The starting design is a 119-residue nanobody, modelled against a patch of loops and helices on a YqcC-like domain-containing protein from Vibrionales.

Target sequence: MTAATLFVLLQQLEDELRQSGVWQTAAPAEHALQSTQPFALDTLEPHEWLQWIFLPRMQQMIEQQMTLPSGFLLSPYFEEVWKEREEFAAVMLVLNRIDKVCQ

Starting nanobody: EVQLLESGGGEVQPGGSLRLSCAASGFTFGEYDMSWYRQAPGKQREWVSWIDIVGFTKYAESVKGRFTISRDNAKNTLYLQMSSLRAEDTAVYYCARSTKGSRPRSLVWGQGTLVTVKP

The two are predicted to dock like this:
Amino acid sequence: MTAATLFVLLQQLEDELRQSGVWQTAAPAEHALQSTQPFALDTLEPHEWLQWIFLPRMQQMIEQQMTLPSGFLLSPYFEEVWKEREEFAAVMLVLNRIDKVCQ
Amino acid sequence: EVQLLESGGGEVQPGGSLRLSCAASGFTFGEYDMSWYRQAPGKQREWVSWIDIVGFTKYAESVKGRFTISRDNAKNTLYLQMSSLRAEDTAVYYCARSTKGSRPRSLVWGQGTLVTVKP
């Protein structure tokens, strides 16, 4: 059931990013999306990595019925970079659920 | 103690294939992007390939189409499948763990495994 559950969680992630006021209408420059630094931290804000890298990648995998990644953890990074940003608490709850489902 | 242990190096003829492995321990493997680097004799260490926590990959131009990076988070292992090997691929290959969090790079390195492509 992981694909269907993940699909719902990805929609919830988008919804919470929108409600946090950080959802963007214009994509970052192409070079910013090509970073090989963890979470593209040299070119993207944490919420930008979620919107422009993570979500499209995971949605594509679901749409194309590809093998979904497992054993990854998002929460340690986002807990650190958002440790004093209470406005992202709802986003953090969704990220924790994604980590659990993709175990 | 964080440890990265490469294996699978050896001698191979041009056009041959090798699969390198990197066994990771002492940290939560699924939290980190991973990379391969290599260093030929007398040369500076150069980036070869990178894989992020969800499996997205990038390659140096010199190895695109010939090398494939992969990871198995359940086994805490990083791989590099090398094919169509050439003499210029001769080097010590290093597994590297990227940093976690928002501060700049402090790569953790393995000991390296030697790949020799006989001319």

Numbering runs sequentially along each chain and follows no antibody scheme. The binder's CDR2 loop supplies much of the interface: Ile53 and Val54 sit among target Phe39, Phe54, Pro69 and Phe72, while Trp50 and Lys58 hydrogen-bond to target Thr36 and Gln34, respectively. CDR1 lies along target Leu73 and Pro76, CDR1 and CDR3 both reach target Pro38, and framework Asn73 bonds to the backbone of target Ser70.

All structures and binding changes here are computational predictions, with no measurement to confirm them. Each mutant is built from the best design so far and compared with it.

## Trp50 to Leu, Thr99 to Leu, Arg105 to Ile

Binder Trp50 rests on target Thr36 and hydrogen-bonds to its backbone, Thr99 grazes target Pro38, and Arg105 has no consistent partner. With all three swapped, predicted affinity decreases sharply. No reliable pose emerges. Leucine cannot make tryptophan's hydrogen bond, which may contribute, but the effects cannot be separated.

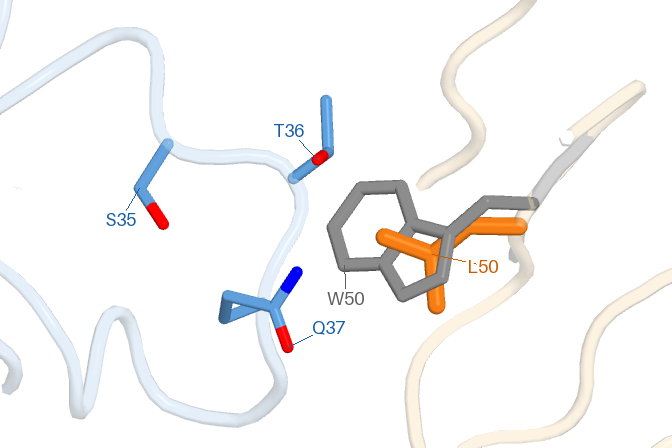
Trp50 to Leu, with the old side chain gray, the new one orange, and target Ser35, Thr36 and Gln37 blue. In every panel, a dashed line is a polar contact in that particular model; only those that persist from model to model count as bonds in the text.

## Ile53 to Leu, Thr57 to Pro, Pro104 to Lys

Of these binder residues, only Ile53 has steady partners, target Phe39 and Phe72. The combination is computed to be favorable, and all three swaps carry forward. Leu53 keeps those partners and adds target Trp49, while Pro57 and Lys104 make no lasting contact. Leucine branches farther from the backbone and may fit this aromatic cluster better, though the other swaps could also contribute.

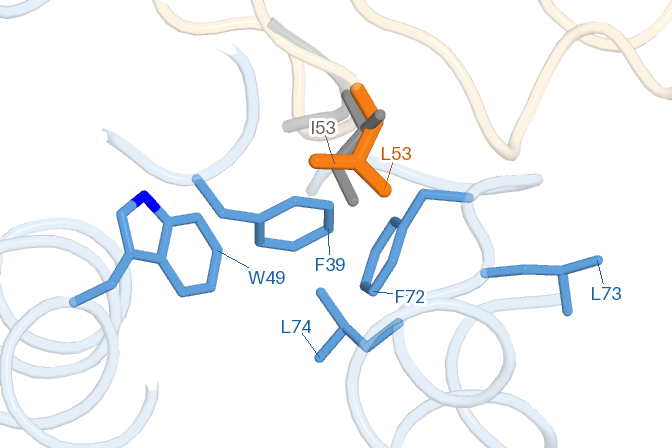
Ile53 to Leu beside target Phe39, Trp49 and Phe72.

## Gly101 to Ser

In CDR3, Gly101 only brushes target Leu41 and Tyr77. Computed binding goes up with serine, so the swap is kept. Ser101 itself just skims target Leu41, but neighboring Lys100 now lies against target Phe39 and Tyr77. The benefit may be indirect, with the less flexible residue helping to position the loop.

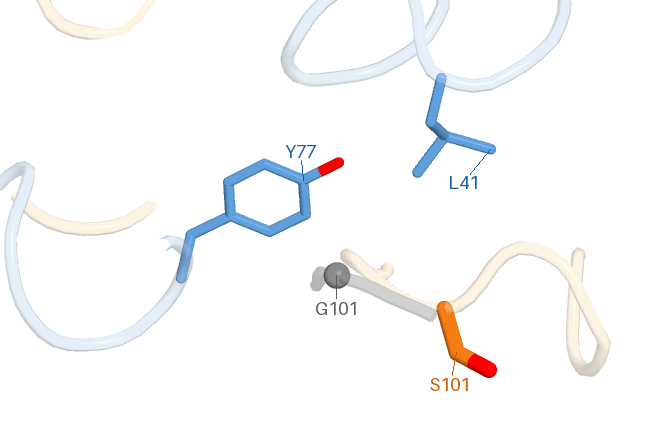
Gly101 to Ser near target Leu41 and Tyr77.

## Trp50 to His

This swap puts a smaller ring where binder Trp50 meets target Thr36. It is predicted to be tolerated, with no clear gain, and tryptophan stays. His50 preserves the backbone hydrogen bond, and binder Trp47 now contacts target Thr36. That may offset losses at binder Lys58, which no longer touches target Thr36 or hydrogen-bonds to target Gln34.

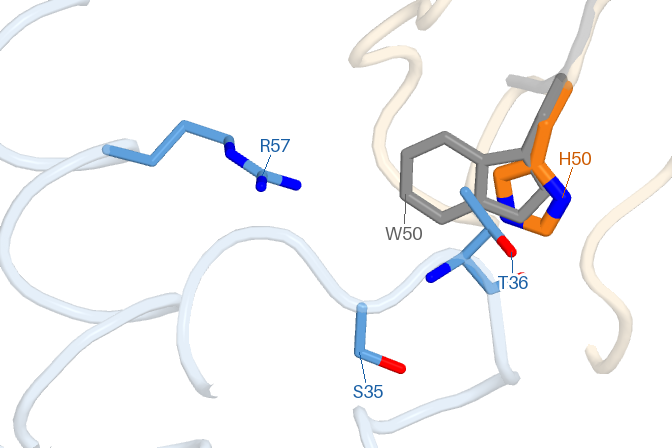
Trp50 to His with target Ser35, Thr36 and Arg57.

## Leu53 to Ala

Binder Leu53 nestles among target Phe39, Trp49 and Phe72. Trimming it to alanine is expected to reduce affinity greatly. The mutant cannot be placed with confidence, plausibly because a lone methyl group leaves the hydrophobic cluster unfilled.

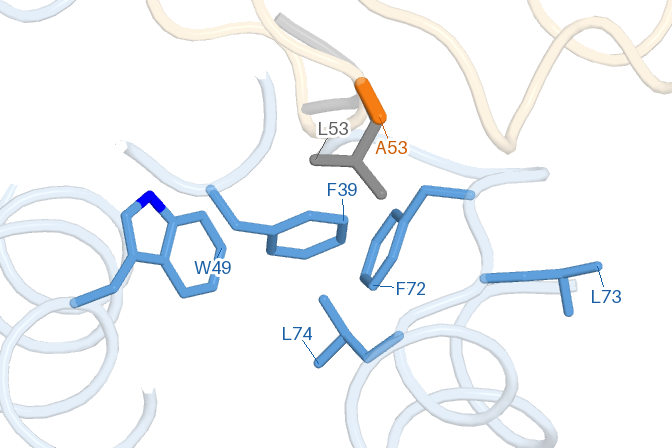
Leu53 to Ala among target Phe39, Trp49 and Phe72.

## Phe56 to Trp, Ser98 to Asn, Arg105 to Asn

Binder Phe56 leans on target Arg57 and Met61, Ser98 meets target Pro38, and Arg105 now skims target Gln37, Leu41 and Asp42. Predicted affinity is essentially unchanged, and the swaps are set aside. Trp56 and Asn98 retain target Arg57 and Pro38, respectively, which may be enough here. The contact with target Met61 disappears, as does a salt bridge from binder Asp52 to target Arg57.

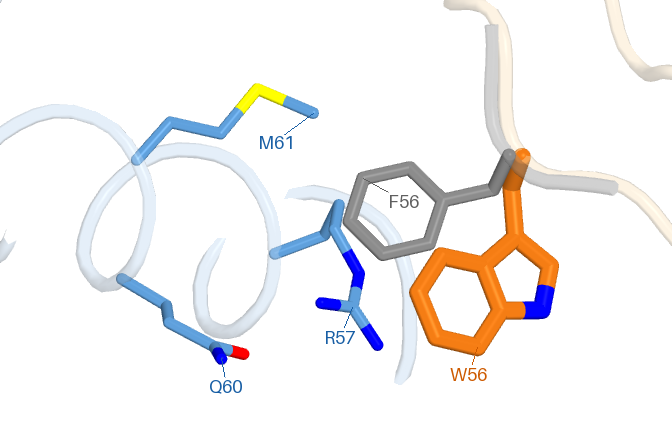
Phe56 to Trp beside target Arg57, Gln60 and Met61.

## Leu53 to Tyr

Tyrosine brings an aromatic ring to where binder Leu53 touches target Phe39, Trp49 and Phe72. The swap is predicted to be severely damaging, and no dependable pose results. Aromatic neighbors do not guarantee room for another ring: tyrosine may be too bulky, or its hydroxyl too costly to bury.

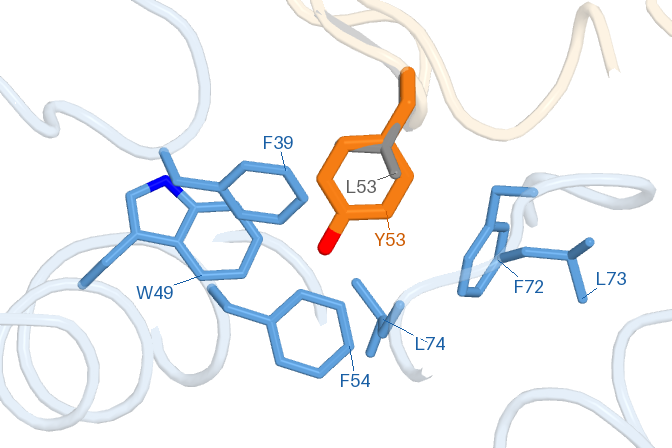
Leu53 to Tyr, laid onto the earlier design's pose, with target Phe39, Trp49, Phe54 and Phe72.

## Gly30 to Gln

In CDR1, Gly30 forms a backbone-to-backbone hydrogen bond with target Leu73. With glutamine, computed binding goes down steeply. Yet the bond survives, Gln30 touches target Gly71, Phe72 and Leu73, and binder Asn73 gains a hydrogen bond to the backbone of target Gly71. These contacts do not explain the drop; perhaps the loop needs a backbone shape that glycine adopts most easily.

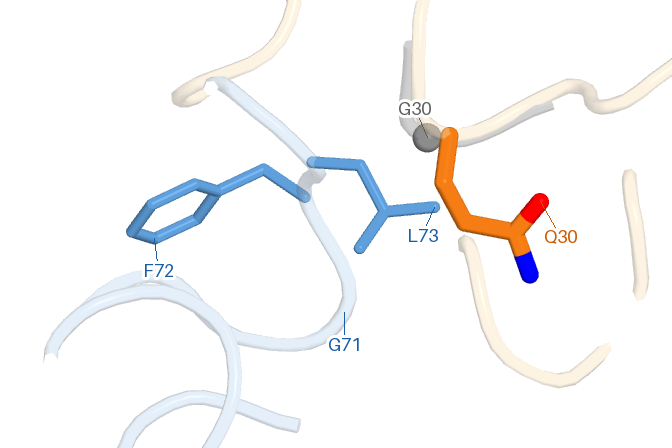
Gly30 to Gln alongside target Gly71, Phe72 and Leu73.

## Asp52 to Tyr

Binder Asp52 forms a salt bridge with target Arg57. Tyrosine here is computed to be highly unfavorable, leaving the binder's placement uncertain. An earlier mutant loses that bridge at little cost, so crowding by the large ring may matter more than the missing charge.

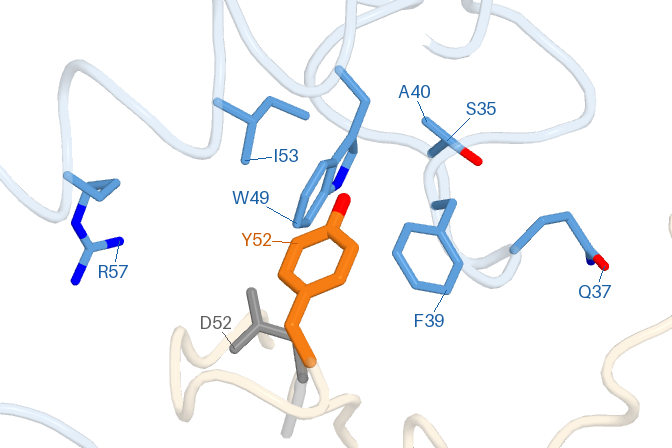
Asp52 to Tyr near target Phe39, Trp49 and Arg57.

## Trp50 to His, Phe56 to Ser, Lys100 to Phe

Binder Trp50 holds target Thr36, Phe56 covers target Arg57 and Met61, and Lys100 lies on target Phe39 and Tyr77. Together, the swaps are expected to reduce affinity substantially, and they yield no convincing pose. Since His50 is tolerated alone, suspicion falls on the other two swaps or on the combination.

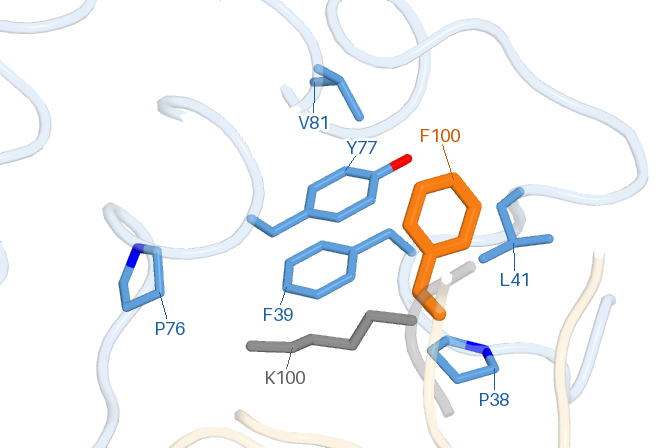
Lys100 to Phe, laid onto the earlier design's pose, with target Pro38, Phe39 and Tyr77.

## Gly30 to Ser

Serine adds a small side chain where binder Gly30 bonds to the backbone of target Leu73. Predicted affinity decreases markedly, and the complex is poorly defined. Taken with the glutamine result, this suggests that the position depends on glycine's backbone freedom or lack of bulk.

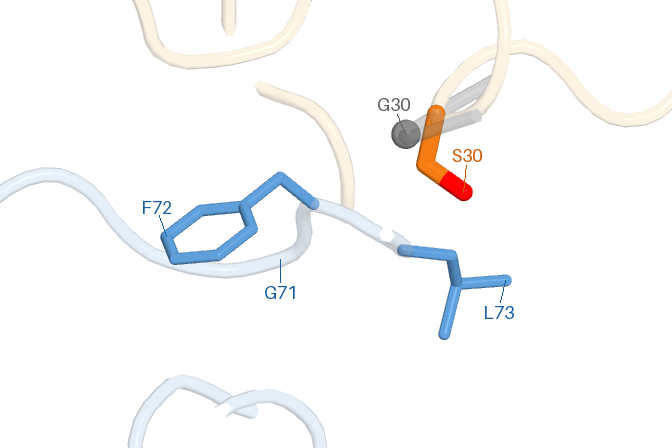
Gly30 to Ser beside target Gly71, Phe72 and Leu73.

## Glu31 to Arg, Lys58 to Ser, Lys100 to Leu

Binder Glu31 rests on target Leu73 and Pro76, Lys58 engages target Gln34 and Thr36, and Lys100 meets target Phe39 and Tyr77. This mutant is predicted to be very damaging. It has no trustworthy pose, and the charge reversal at 31, the shorter reach at 58 and the branching at 100 are all possible causes.

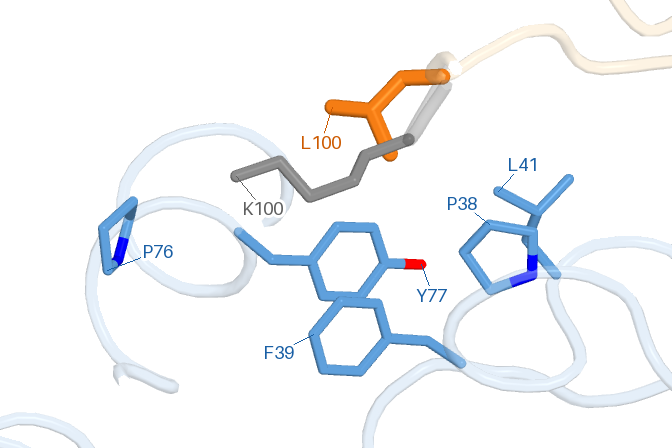
Lys100 to Leu, laid onto the earlier design's pose, near target Pro38, Phe39 and Tyr77.

## Glu31 to Asp

This swap keeps the charge of binder Glu31 but shortens the side chain lying across target Leu73 and Pro76. Computed binding goes down sharply, with no clear binding arrangement. Glutamate's extra methylene may be what lets it settle against these nonpolar residues.

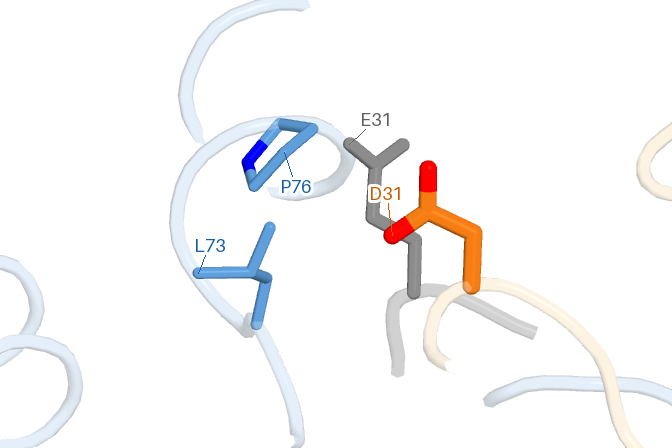
Glu31 to Asp with target Leu73 and Pro76.

## Leu53 to Met

Methionine offers an unbranched hydrophobic chain where binder Leu53 meets target Phe39, Trp49 and Phe72. The swap is computed to be strongly unfavorable. Met53 keeps the phenylalanines but misses target Trp49. Elsewhere, binder Val54 loses target Phe54, Lys58 its hydrogen bond to target Gln34, and Lys100 its contact with target Phe39. Leucine's shape seems to help seat the wider interface.

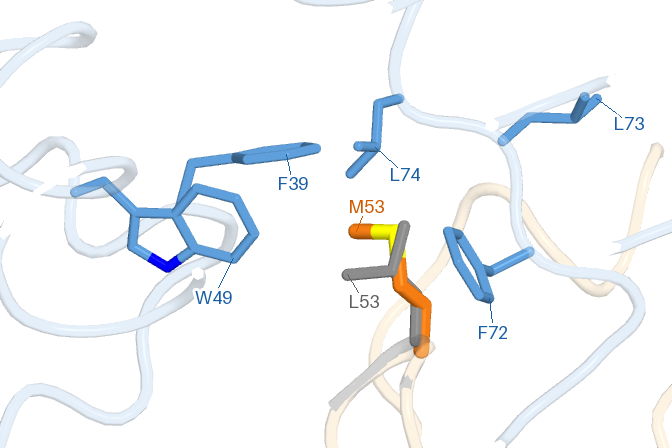
Leu53 to Met among target Phe39, Trp49 and Phe72.

## Thr99 to Glu

In CDR3, Thr99 makes only glancing contact with target Pro38. Glutamate is expected to enhance affinity and joins the best design so far. Glu99 remains peripheral, while binder Lys100 gains contact with target Pro38 and binder Asp52 loses its salt bridge to target Arg57. A shift in the loop may help, but the contacts give no clear explanation.

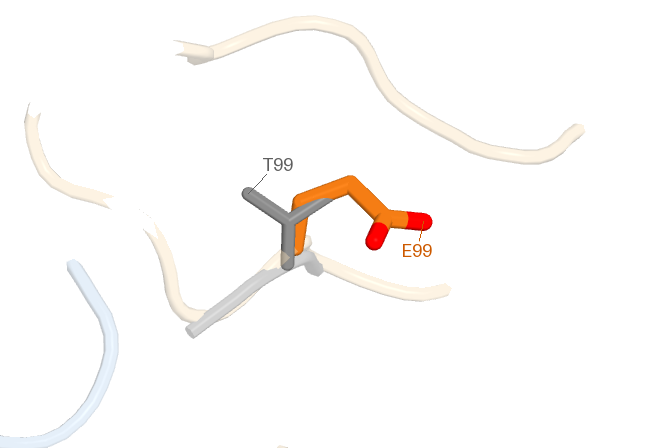
Thr99 to Glu, with no target residue close enough to be drawn.

## Gly30 to Asn, Leu53 to Val, Lys58 to Arg

Binder Gly30 bonds to target Leu73, Leu53 fills the aromatic cluster, and Lys58 contacts target Gln34 and Thr36. Predicted affinity decreases greatly when all three change, and the pose is unresolved. The other swaps at 30 and 53 make those positions likely causes, so Arg58 cannot be judged separately.

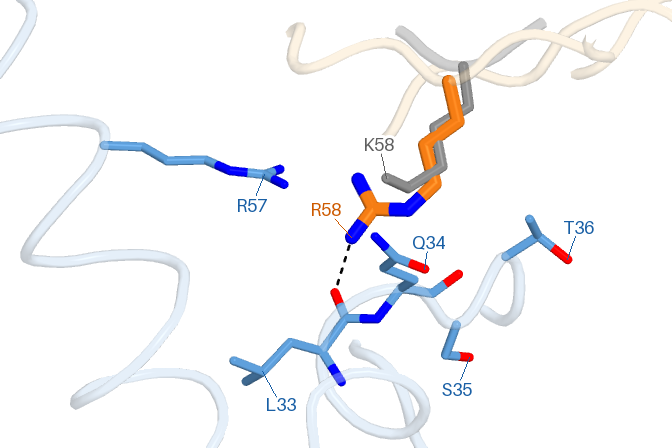
Lys58 to Arg near target Gln34, Ser35 and Thr36.

## Phe56 to Glu

Binder Phe56 lies against target Arg57, and glutamate puts an opposite charge near that arginine. The swap is predicted to be highly damaging. No credible pose emerges, suggesting that a possible salt bridge cannot replace the ring's broad packing surface.

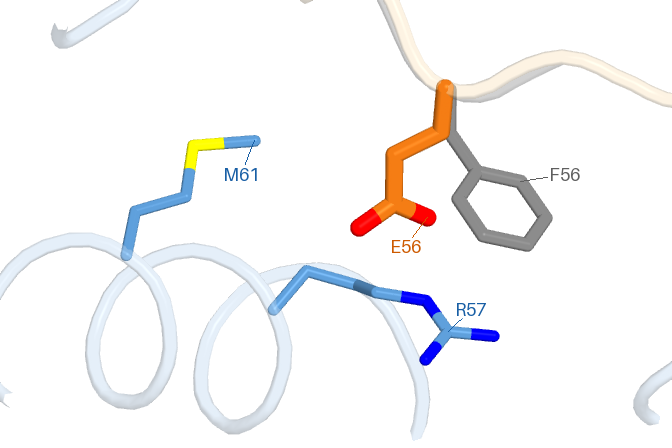
Phe56 to Glu, laid onto the earlier design's pose, with target Arg57 and Met61.

## Arg105 to Ala

Binder Arg105 lightly brushes target Gln37 and Asp42. Computed binding stays about level with alanine, and arginine is retained. Ala105 still grazes target Gln37, so the long, charged side chain appears to add little.

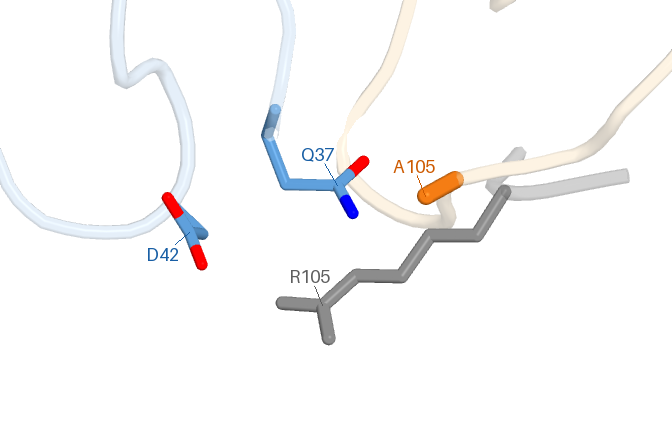
Arg105 to Ala near target Gln37 and Asp42.

## What this target wants

The best design overall carries Ile53 to Leu, Thr57 to Pro, Thr99 to Glu, Gly101 to Ser and Pro104 to Lys. Its predicted binding is far better than that of the start, and its interface is modelled with confidence.

Final nanobody: EVQLLESGGGEVQPGGSLRLSCAASGFTFGEYDMSWYRQAPGKQREWVSWIDLVGFPKYAESVKGRFTISRDNAKNTLYLQMSSLRAEDTAVYYCARSEKSSRKRSLVWGQGTLVTVKP

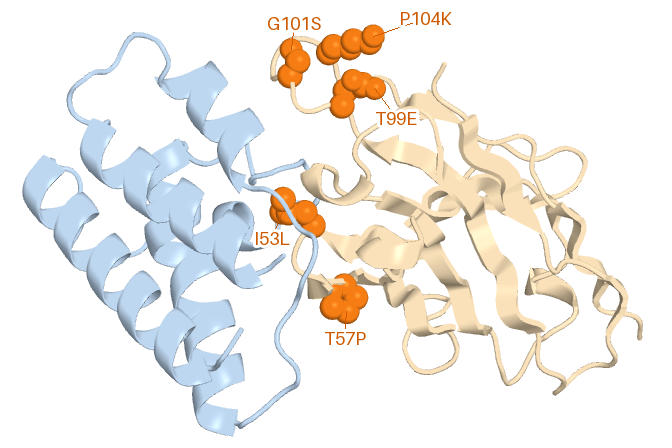
The final complex, with the target pale blue, the binder pale orange and side chains that differ from the start as orange spheres.

The predictions favor a binder centered on CDR2, with Leu53 fitted against target Phe39, Trp49 and Phe72, and hydrophobic Val54 beside it. They favor an aromatic ring at 56 against target Arg57, and a ring that donates a hydrogen bond at 50, tryptophan or histidine, for the backbone of target Thr36. Binder Lys58 and Asn73 add hydrogen bonds, though neither is tested alone. Along target Leu73 and Pro76, CDR1 does best with glycine at 30 and glutamate's full length at 31. In CDR3, Glu99 and Ser101 are preferred, possibly for how they position Lys100, while 105 is permissive.

The swaps to avoid, by these predictions, are those that shrink, enlarge or straighten the binder's side chain at 53, add a side chain at 30, shorten Glu31, put a bulky ring at 52 or trade the ring at 56 for a negative charge.